The target is molybdenum cofactor biosynthesis protein MoaE.

Target sequence: MLKTKENHVKSGIYKKGEVDLGSIIKAIKEKPNILKAGSIHTFTGIVRNSSMDGKPVVSMKIDAYDDLANKSIEKICKELKKEAGIIDVMIAHLKGDFDLSDDLVYVVVASAHKKEGFDTVSKAVEMYKKEIAVWKREDFIDGTSEWIH

Starting nanobody, numbered sequentially along the chain: QVQLVESGGGSVQAGGSLRLSCAASGSIDSSYLMAWFRQAPGKGREGVAVIHRHTVYADAVKGRFTISQDNAKNTLYLQMNSLKPEDTAMYYCAALNLDRRRKDEPFKGQFQYWGQGTQVTVSS

This is the structural model for those sequences.
């Protein structure tokens, strides 16, 4: 019996640990259209030690409204794939409980040439931050926590 | 279950040093976030230092306090240098099993295990 299992990783909301950057890149490279690409560009969002206000952060929690977040992610990726020279766009956003430096989100863009790839990663990051229905709770050293959107 | 017992507290003049120890009776592995908290009279309990994969310090103690852990001895330490009167507090060792976090609690409410505390008094 031949192995016929394929990488079925797709864009969407995932629990922490369900997906990693390597599996996303593998999924993109297994698609027939990768033959048109000259580069893969990535952004990995990670937990920082400090909030936007500079307060010491010790951990983070991310909740998502999965159905809405998945629809927004699909829309973003579909729109960005229409741009000239863009071969594929994948966004995987994690939810759950996170320690410092843990991965929160992967954005991966395959493009024919490097310039449009960099531009599209930047745009994808701006779009997912504005449009995806996730809520973040930062946990601070003083024992308090704060929800942010 | 984990039991935590602090030691090393005492009275010291400003500018002095103390080293706190926290002995754990249960196995502490990488699934635990370990911390020191303190509570001054009339104030809430506040985090001082946290250690897991990284260390985090309250701004008031940065550069003066060092948290460390010896897993072979199942012991957490807090080296406290350049002590100030405002460091006077009851100091607590605490442990949080990351696999069993209370997702809806503020950070200090997530800790499952607490020691009885050790008093640190810094006189001017």
């Amino acid at each position: 019996m031949l192995k016929t299992k394929e990488n079925h990783v797709k864009s969407g909301i995932y629990k922490k640990g369900e997906v990693d950057l390597g599996s996303i890149i593998k999924a993109i490279k297994e698609k027939p259209n990768i033959l048109k690409a000259g580069s893969i560009h990535t952004f990995t969002g990670i937990v920082r030690n400090s909030s936007m206000d500079g307060k010491p952060v010790v951990s983070m929690k991310i909740d998502a409204y999965d159905d809405l977040a998945n629809k927004s992610i699909e829309k973003i990726c579909k729109e960005l794939k229409k741009e000239a020279g863009i071969i594929d766009v994948m966004i995987a956003h994690l939810k759950g409980d996170f320690d410092l430096s843990d991965d929160l989100v992967y954005v991966v863009v395959a493009s024919a040439h490097k310039k449009e790839g960099f531009d599209t990663v930047s745009k994808a990051v701006e779009m997912y931050k504005k449009e995806i229905a996730v809520w973040k709770r930062e946990d601070f050293i003083d024992g308090t926590s704060e929800w942010i959107h | 279950q984990v039991q935590l017992v602090e030691s090393g507290g005492g009275s010291v003049q400003a500018g002095g040093s103390l080293r706190l120890s926290c002995a754990a009776s249960g196995s502490i592995d990488s699934s635990y976030l370990m911390a020191w908290f303190r509570q001054a009279p009339g104030k809430g309990r506040e985090g001082v230092a946290v250690i897991h994969r990284h260390t985090v310090y309250a701004d008031a103690v940065k550069g003066r306090f060092t948290i460390s852990q010896d897993n072979a001895k199942n012991t957490l330490y807090l080296q406290m240098n350049s002590l100030k009167p405002e460091d006077t507090a009851m100091y607590y060792c605490a442990a949080l099993n990351l696999d069993r976090r209370r997702k809806d609690e503020p950070f200090k409410g997530q800790f499952q295990y607490w020691g009885q505390g050790t008093q640190v008094t810094v006189s001017s």

All structures and binding outcomes here are computational estimates based on predicted interfaces, and none has been measured.

What happens when the starting nanobody receives R53K in CDR2 and P106F in CDR3? The starting design cannot be placed reliably on MoaE, so the partners of its Arg53 and Pro106 are unknown. The variant is inferior by the score. Its placement is also uncertain, and the effects of the two mutations cannot be separated.

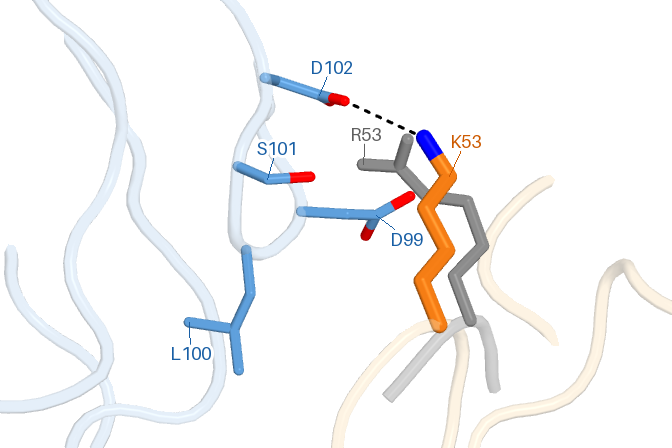
R53K near target Asp99, Leu100, Ser101 and Asp102, with the old side chain in gray, the new one in orange and target residues in blue. Dashes in these pictures mark polar contacts in a single prediction; only those that persist from model to model count as bonds in the text.

How does the starting design respond to F107N in CDR3? No contacts can be assigned to the binder's Phe107. The mutation is predicted to be harmful. A small polar amide offers less surface for packing than an aromatic ring, but without a dependable model this is only a possible reason.

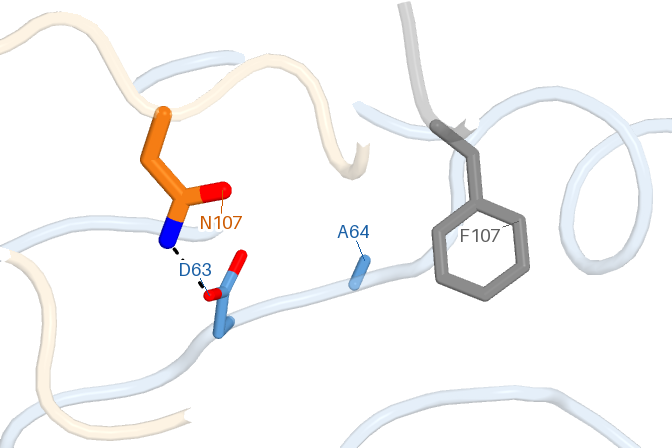
F107N near target Asp63 and Ala64, with the old binder superimposed on the new pose.

What does V56I, which adds one carbon to a CDR2 side chain, do? The surroundings of the binder's Val56 are unresolved. The calculation disfavors the mutation, conservative though it is. Ile56 has no trustworthy contacts to explain the result.

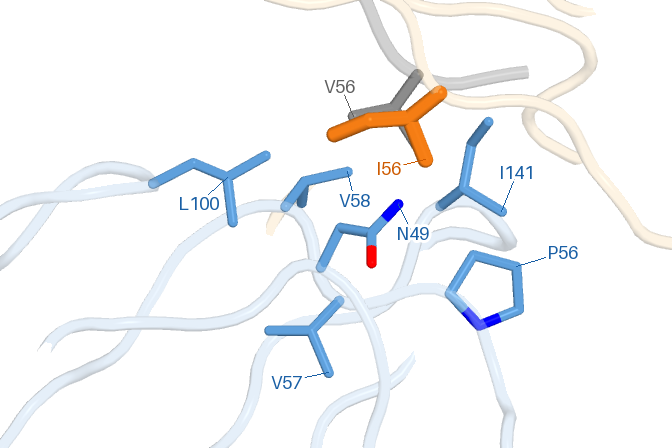
V56I among target residues including Val58, Leu100 and Ile141.

How does F107Y compare with the starting design? It keeps the ring of the binder's Phe107, whose partners are unknown, and adds a hydroxyl. The predicted effect is negative, and the complex remains uncertain. Since asparagine and tyrosine both fall short, the position may prefer a wholly nonpolar side chain.

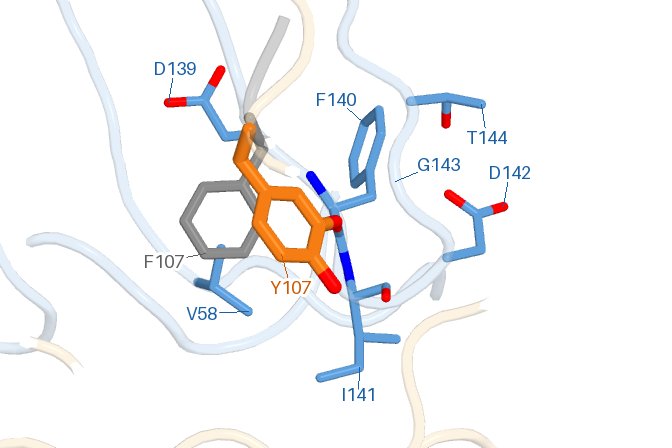
F107Y near target Val58 and the stretch from Asp139 to Thr144.

What comes of removing a positive charge from CDR2 with R53N? The binder's Arg53 has no established partner in the starting design. The variant is disfavored by the calculation and has no settled position on the target. Arginine's charge or reach may matter, though no contacts show this.

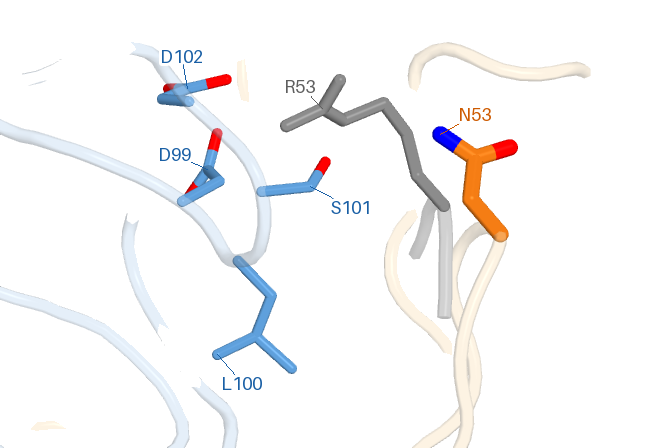
R53N beside the target loop from Asp99 to Asp102.

Does V50F, an aromatic ring in CDR2, help or hurt? What the binder's Val50 touches cannot be said. The mutation is predicted to be harmful. The larger side chain might be hard to accommodate, but the modelled complex is too uncertain to demonstrate crowding.

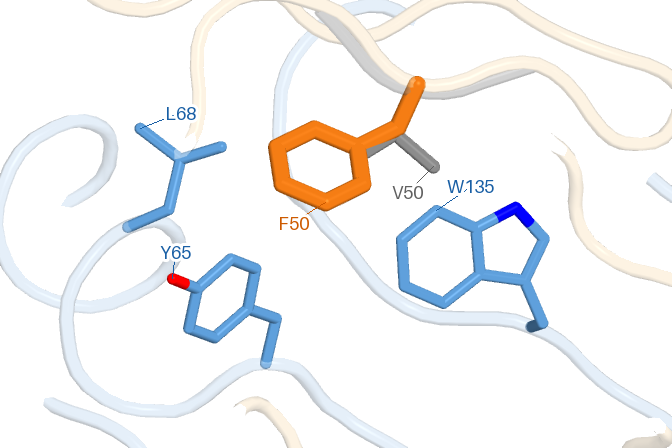
V50F near target Tyr65, Leu68 and Trp135, with the old binder overlaid on the new pose.

What is the joint effect of H54S in CDR2 and Q110H in CDR3? Neither His54 nor Gln110 of the binder has dependable contacts. The pair is inferior to the starting design by the score. One site loses an imidazole ring and the other gains one, but the interface stays undefined and neither mutation can be singled out.

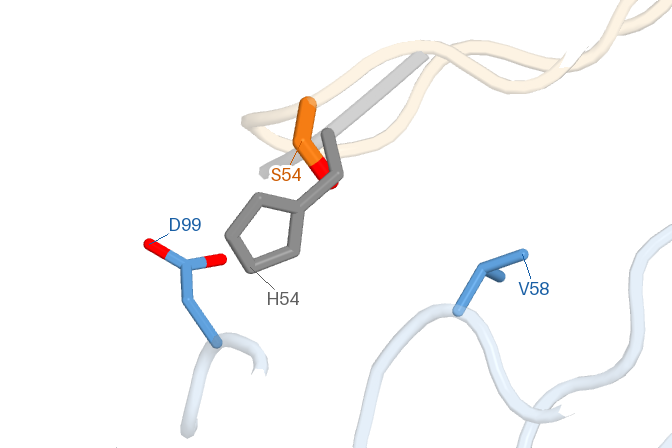
H54S near target Val58 and Asp99, with the old binder superimposed on the new pose.

How does P106R fare in CDR3? The binder's Pro106 restricts the backbone, as prolines do, but its target neighbors are unknown. The predicted effect is negative. No credible docking emerges with the long, charged arginine, so contacts offer no explanation.

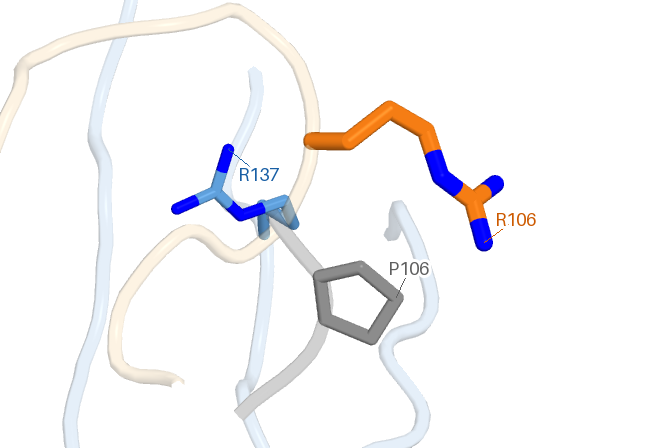
P106R near target Arg137, with the old binder overlaid on the new pose.

What follows from R101S, which puts a small, neutral side chain in CDR3? The binder's Arg101 cannot be matched to any target residue. The calculation disfavors this variant, whose placement is likewise doubtful. A useful charge may have been lost, although that is conjecture.

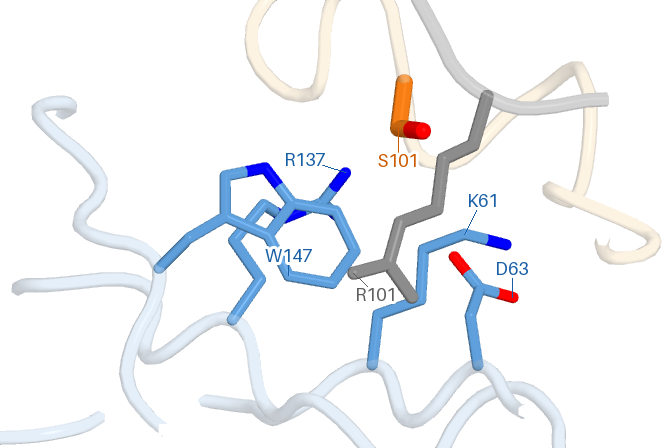
R101S near target Lys61, Asp63, Arg137 and Trp147, with the old binder superimposed on the new pose.

What about A58D in CDR2 together with K108R in CDR3? The contacts of the binder's Ala58 and Lys108 are undetermined. The combination is predicted to be harmful, leaving the starting design as the current lead. With the complex still unresolved, the cost could come from the added negative charge, the bulkier arginine or both.

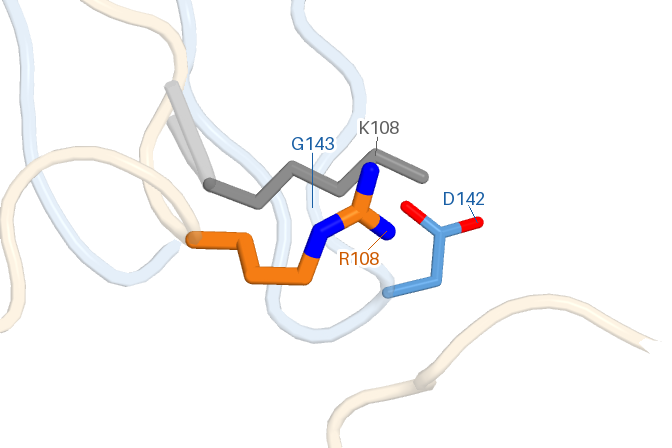
K108R beside target Asp142 and Gly143.

What does shortening a CDR3 side chain through K103S do? The binder's Lys103 has no reliably modelled partners. The variant is far superior by the score and becomes the current lead.

The nanobody now takes a defined position on MoaE. Its Ser103 hydrogen-bonds to target Lys61 and Asp97 and rests against that lysine, while its backbone forms a hydrogen bond to target Arg137. A plausible reading is that a long, positive lysine is unwelcome between two positive target residues, whereas a compact hydroxyl fits and can both donate and accept hydrogen bonds.

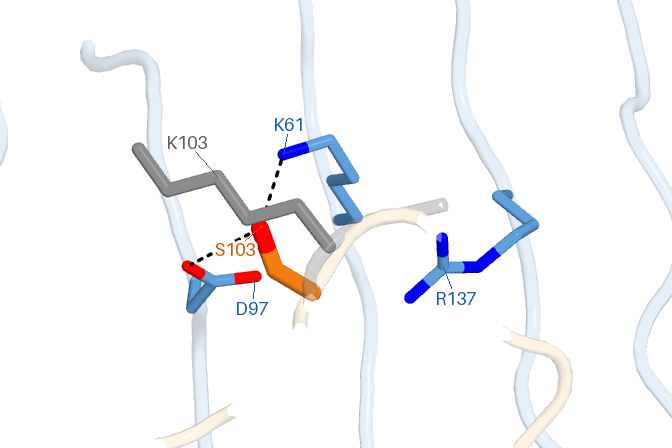
K103S with target Lys61, Asp97 and Arg137.

How does S103Q, a longer polar side chain at the same CDR3 site, compare with the current lead? The binder's Ser103 bonds to target Lys61 and Asp97 and, through its backbone, to Arg137. The predicted effect is negative. Gln103 keeps these hydrogen bonds and lies against both Lys61 and Asp97, but the neighboring binder residue Asp104 loses its salt bridge to target Lys61. The extra length probably disturbs that charge pair, at a cost the added packing does not repay.

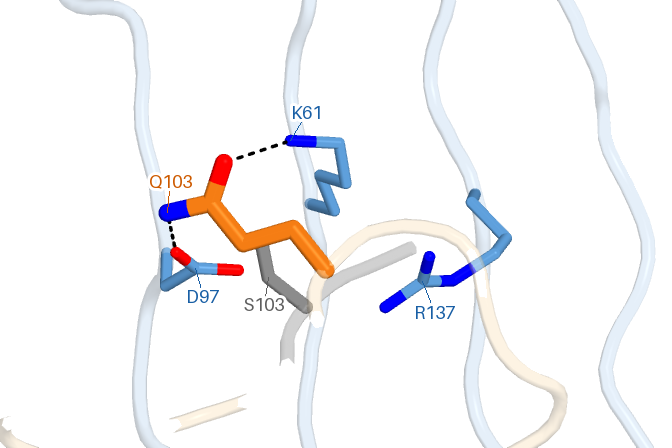
S103Q with target Lys61, Asp97 and Arg137.

What if S103G removes the side chain altogether? In the current lead, Ser103 sits against target Lys61 and hydrogen-bonds to it and to Asp97. The variant is disfavored by the calculation. Gly103 retains only the backbone bond to target Arg137, and the salt bridge from binder Asp104 to target Lys61 again disappears. This suggests that serine contributes interactions of its own, beyond being small, and glycine may also loosen the loop.

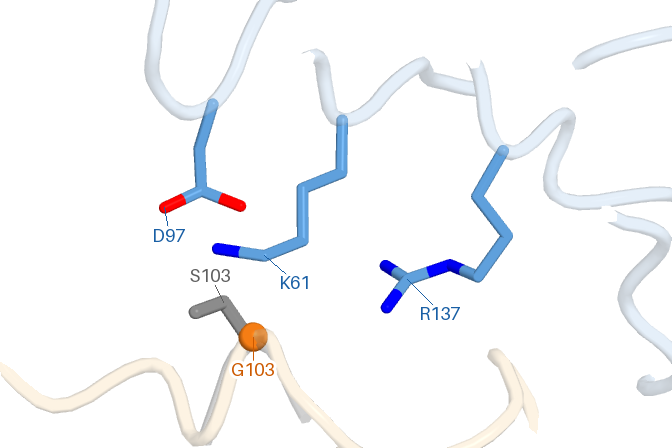
S103G with target Lys61, Asp97 and Arg137.

How do the adjacent CDR3 mutations E105Q and P106T affect the current lead? The binder's Glu105 only grazes target Arg137, and its Pro106 makes marginal contact with target Gly143 and Ser145. The pair is predicted to be helpful, and this variant becomes the current lead, with Ser103 retained.

Gln105 just brushes target Arg137 and Ser145, while Thr106 now packs against Ser145. The gain may reflect this closer fit to the target strand, a freer backbone or the removal of a negative charge. Neither mutation is tested alone, so neither can take the credit.

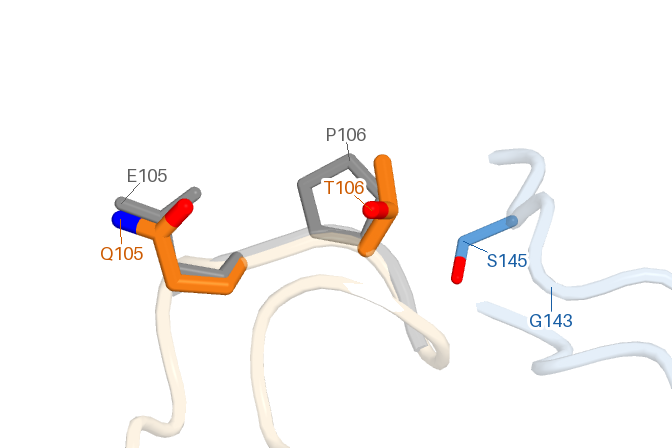
P106T and E105Q near target Gly143 and Ser145.

What results from combining S103Y and K108Q in CDR3? The binder's Ser103 hydrogen-bonds to target Lys61 and Asp97, with backbone bonds to Lys61 and Arg137. Its Lys108 lies against target Gly143, and their backbones share a hydrogen bond. The variant is inferior by the score, so both mutations are dropped.

Gln108 preserves the Gly143 contacts. Tyr103 presses against target Lys61, Asp97 and Arg137 and still bonds to the latter two, but no longer to Lys61. Elsewhere, binder Arg101 loses its packing with target Asp97 and its salt bridge to Asp99, and binder Thr106 loses its packing with target Ser145. In exchange, binder Arg53 gains packing and a salt bridge with target Asp99, and binder His54 bonds to the backbone of target Leu100. The bulky ring may shift the interface, although a contribution from K108Q cannot be excluded.

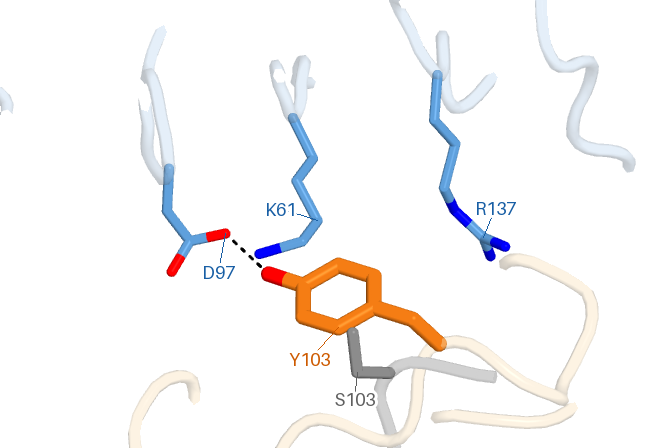
S103Y with target Lys61, Asp97 and Arg137, with the old binder overlaid on the new pose.

The best design overall carries K103S, E105Q and P106T. It is far superior to the start by the score, and its interface is predicted with moderate confidence.

Final sequence: QVQLVESGGGSVQAGGSLRLSCAASGSIDSSYLMAWFRQAPGKGREGVAVIHRHTVYADAVKGRFTISQDNAKNTLYLQMNSLKPEDTAMYYCAALNLDRRRSDQTFKGQFQYWGQGTQVTVSS

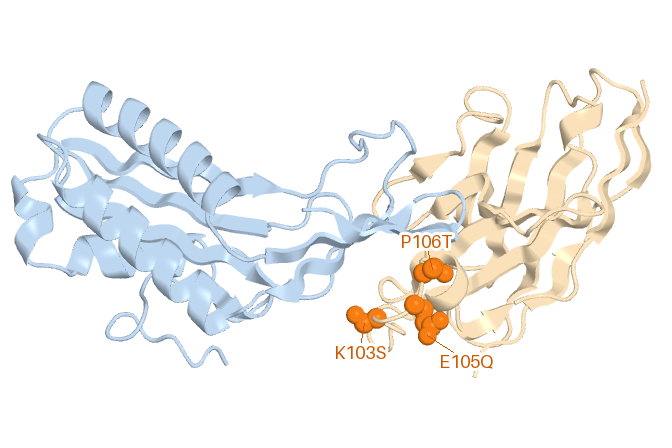
The whole final complex, with the target in pale blue, the binder in pale orange and the side chains that differ from the start as orange spheres.

Against MoaE, the predictions most clearly favor a small, neutral hydrogen-bonding side chain at binder position 103, facing target Lys61, Asp97 and Arg137. Serine is preferred to lysine, glutamine and glycine, and tyrosine is disfavored when paired with K108Q. Binder Gln105 and Thr106 are favored together, with the threonine against target Ser145.

The final model also suggests keeping nonpolar side chains around target Val58 and Ile141. Binder Val50 and Val56 touch both, Ala58 touches Ile141, and Phe107 covers target Val58, Asp139 and Gly143. Backbone-to-backbone hydrogen bonds join binder Phe107 and Lys108 to target Gly143, and framework Gly47 to target Ile141 and Asp142.

The target's acidic loop is met by positive side chains: binder Arg53 pairs with target Asp102, and binder Arg101 with target Asp99. Binder His54 and Gln110 add hydrogen bonds to target Ser101 and Asp139, respectively. Although the mutations at these supporting sites are compared only in uncertain complexes, the predictions favor keeping both arginines and avoiding extra bulk at binder positions 50 and 56 or added polarity at 107.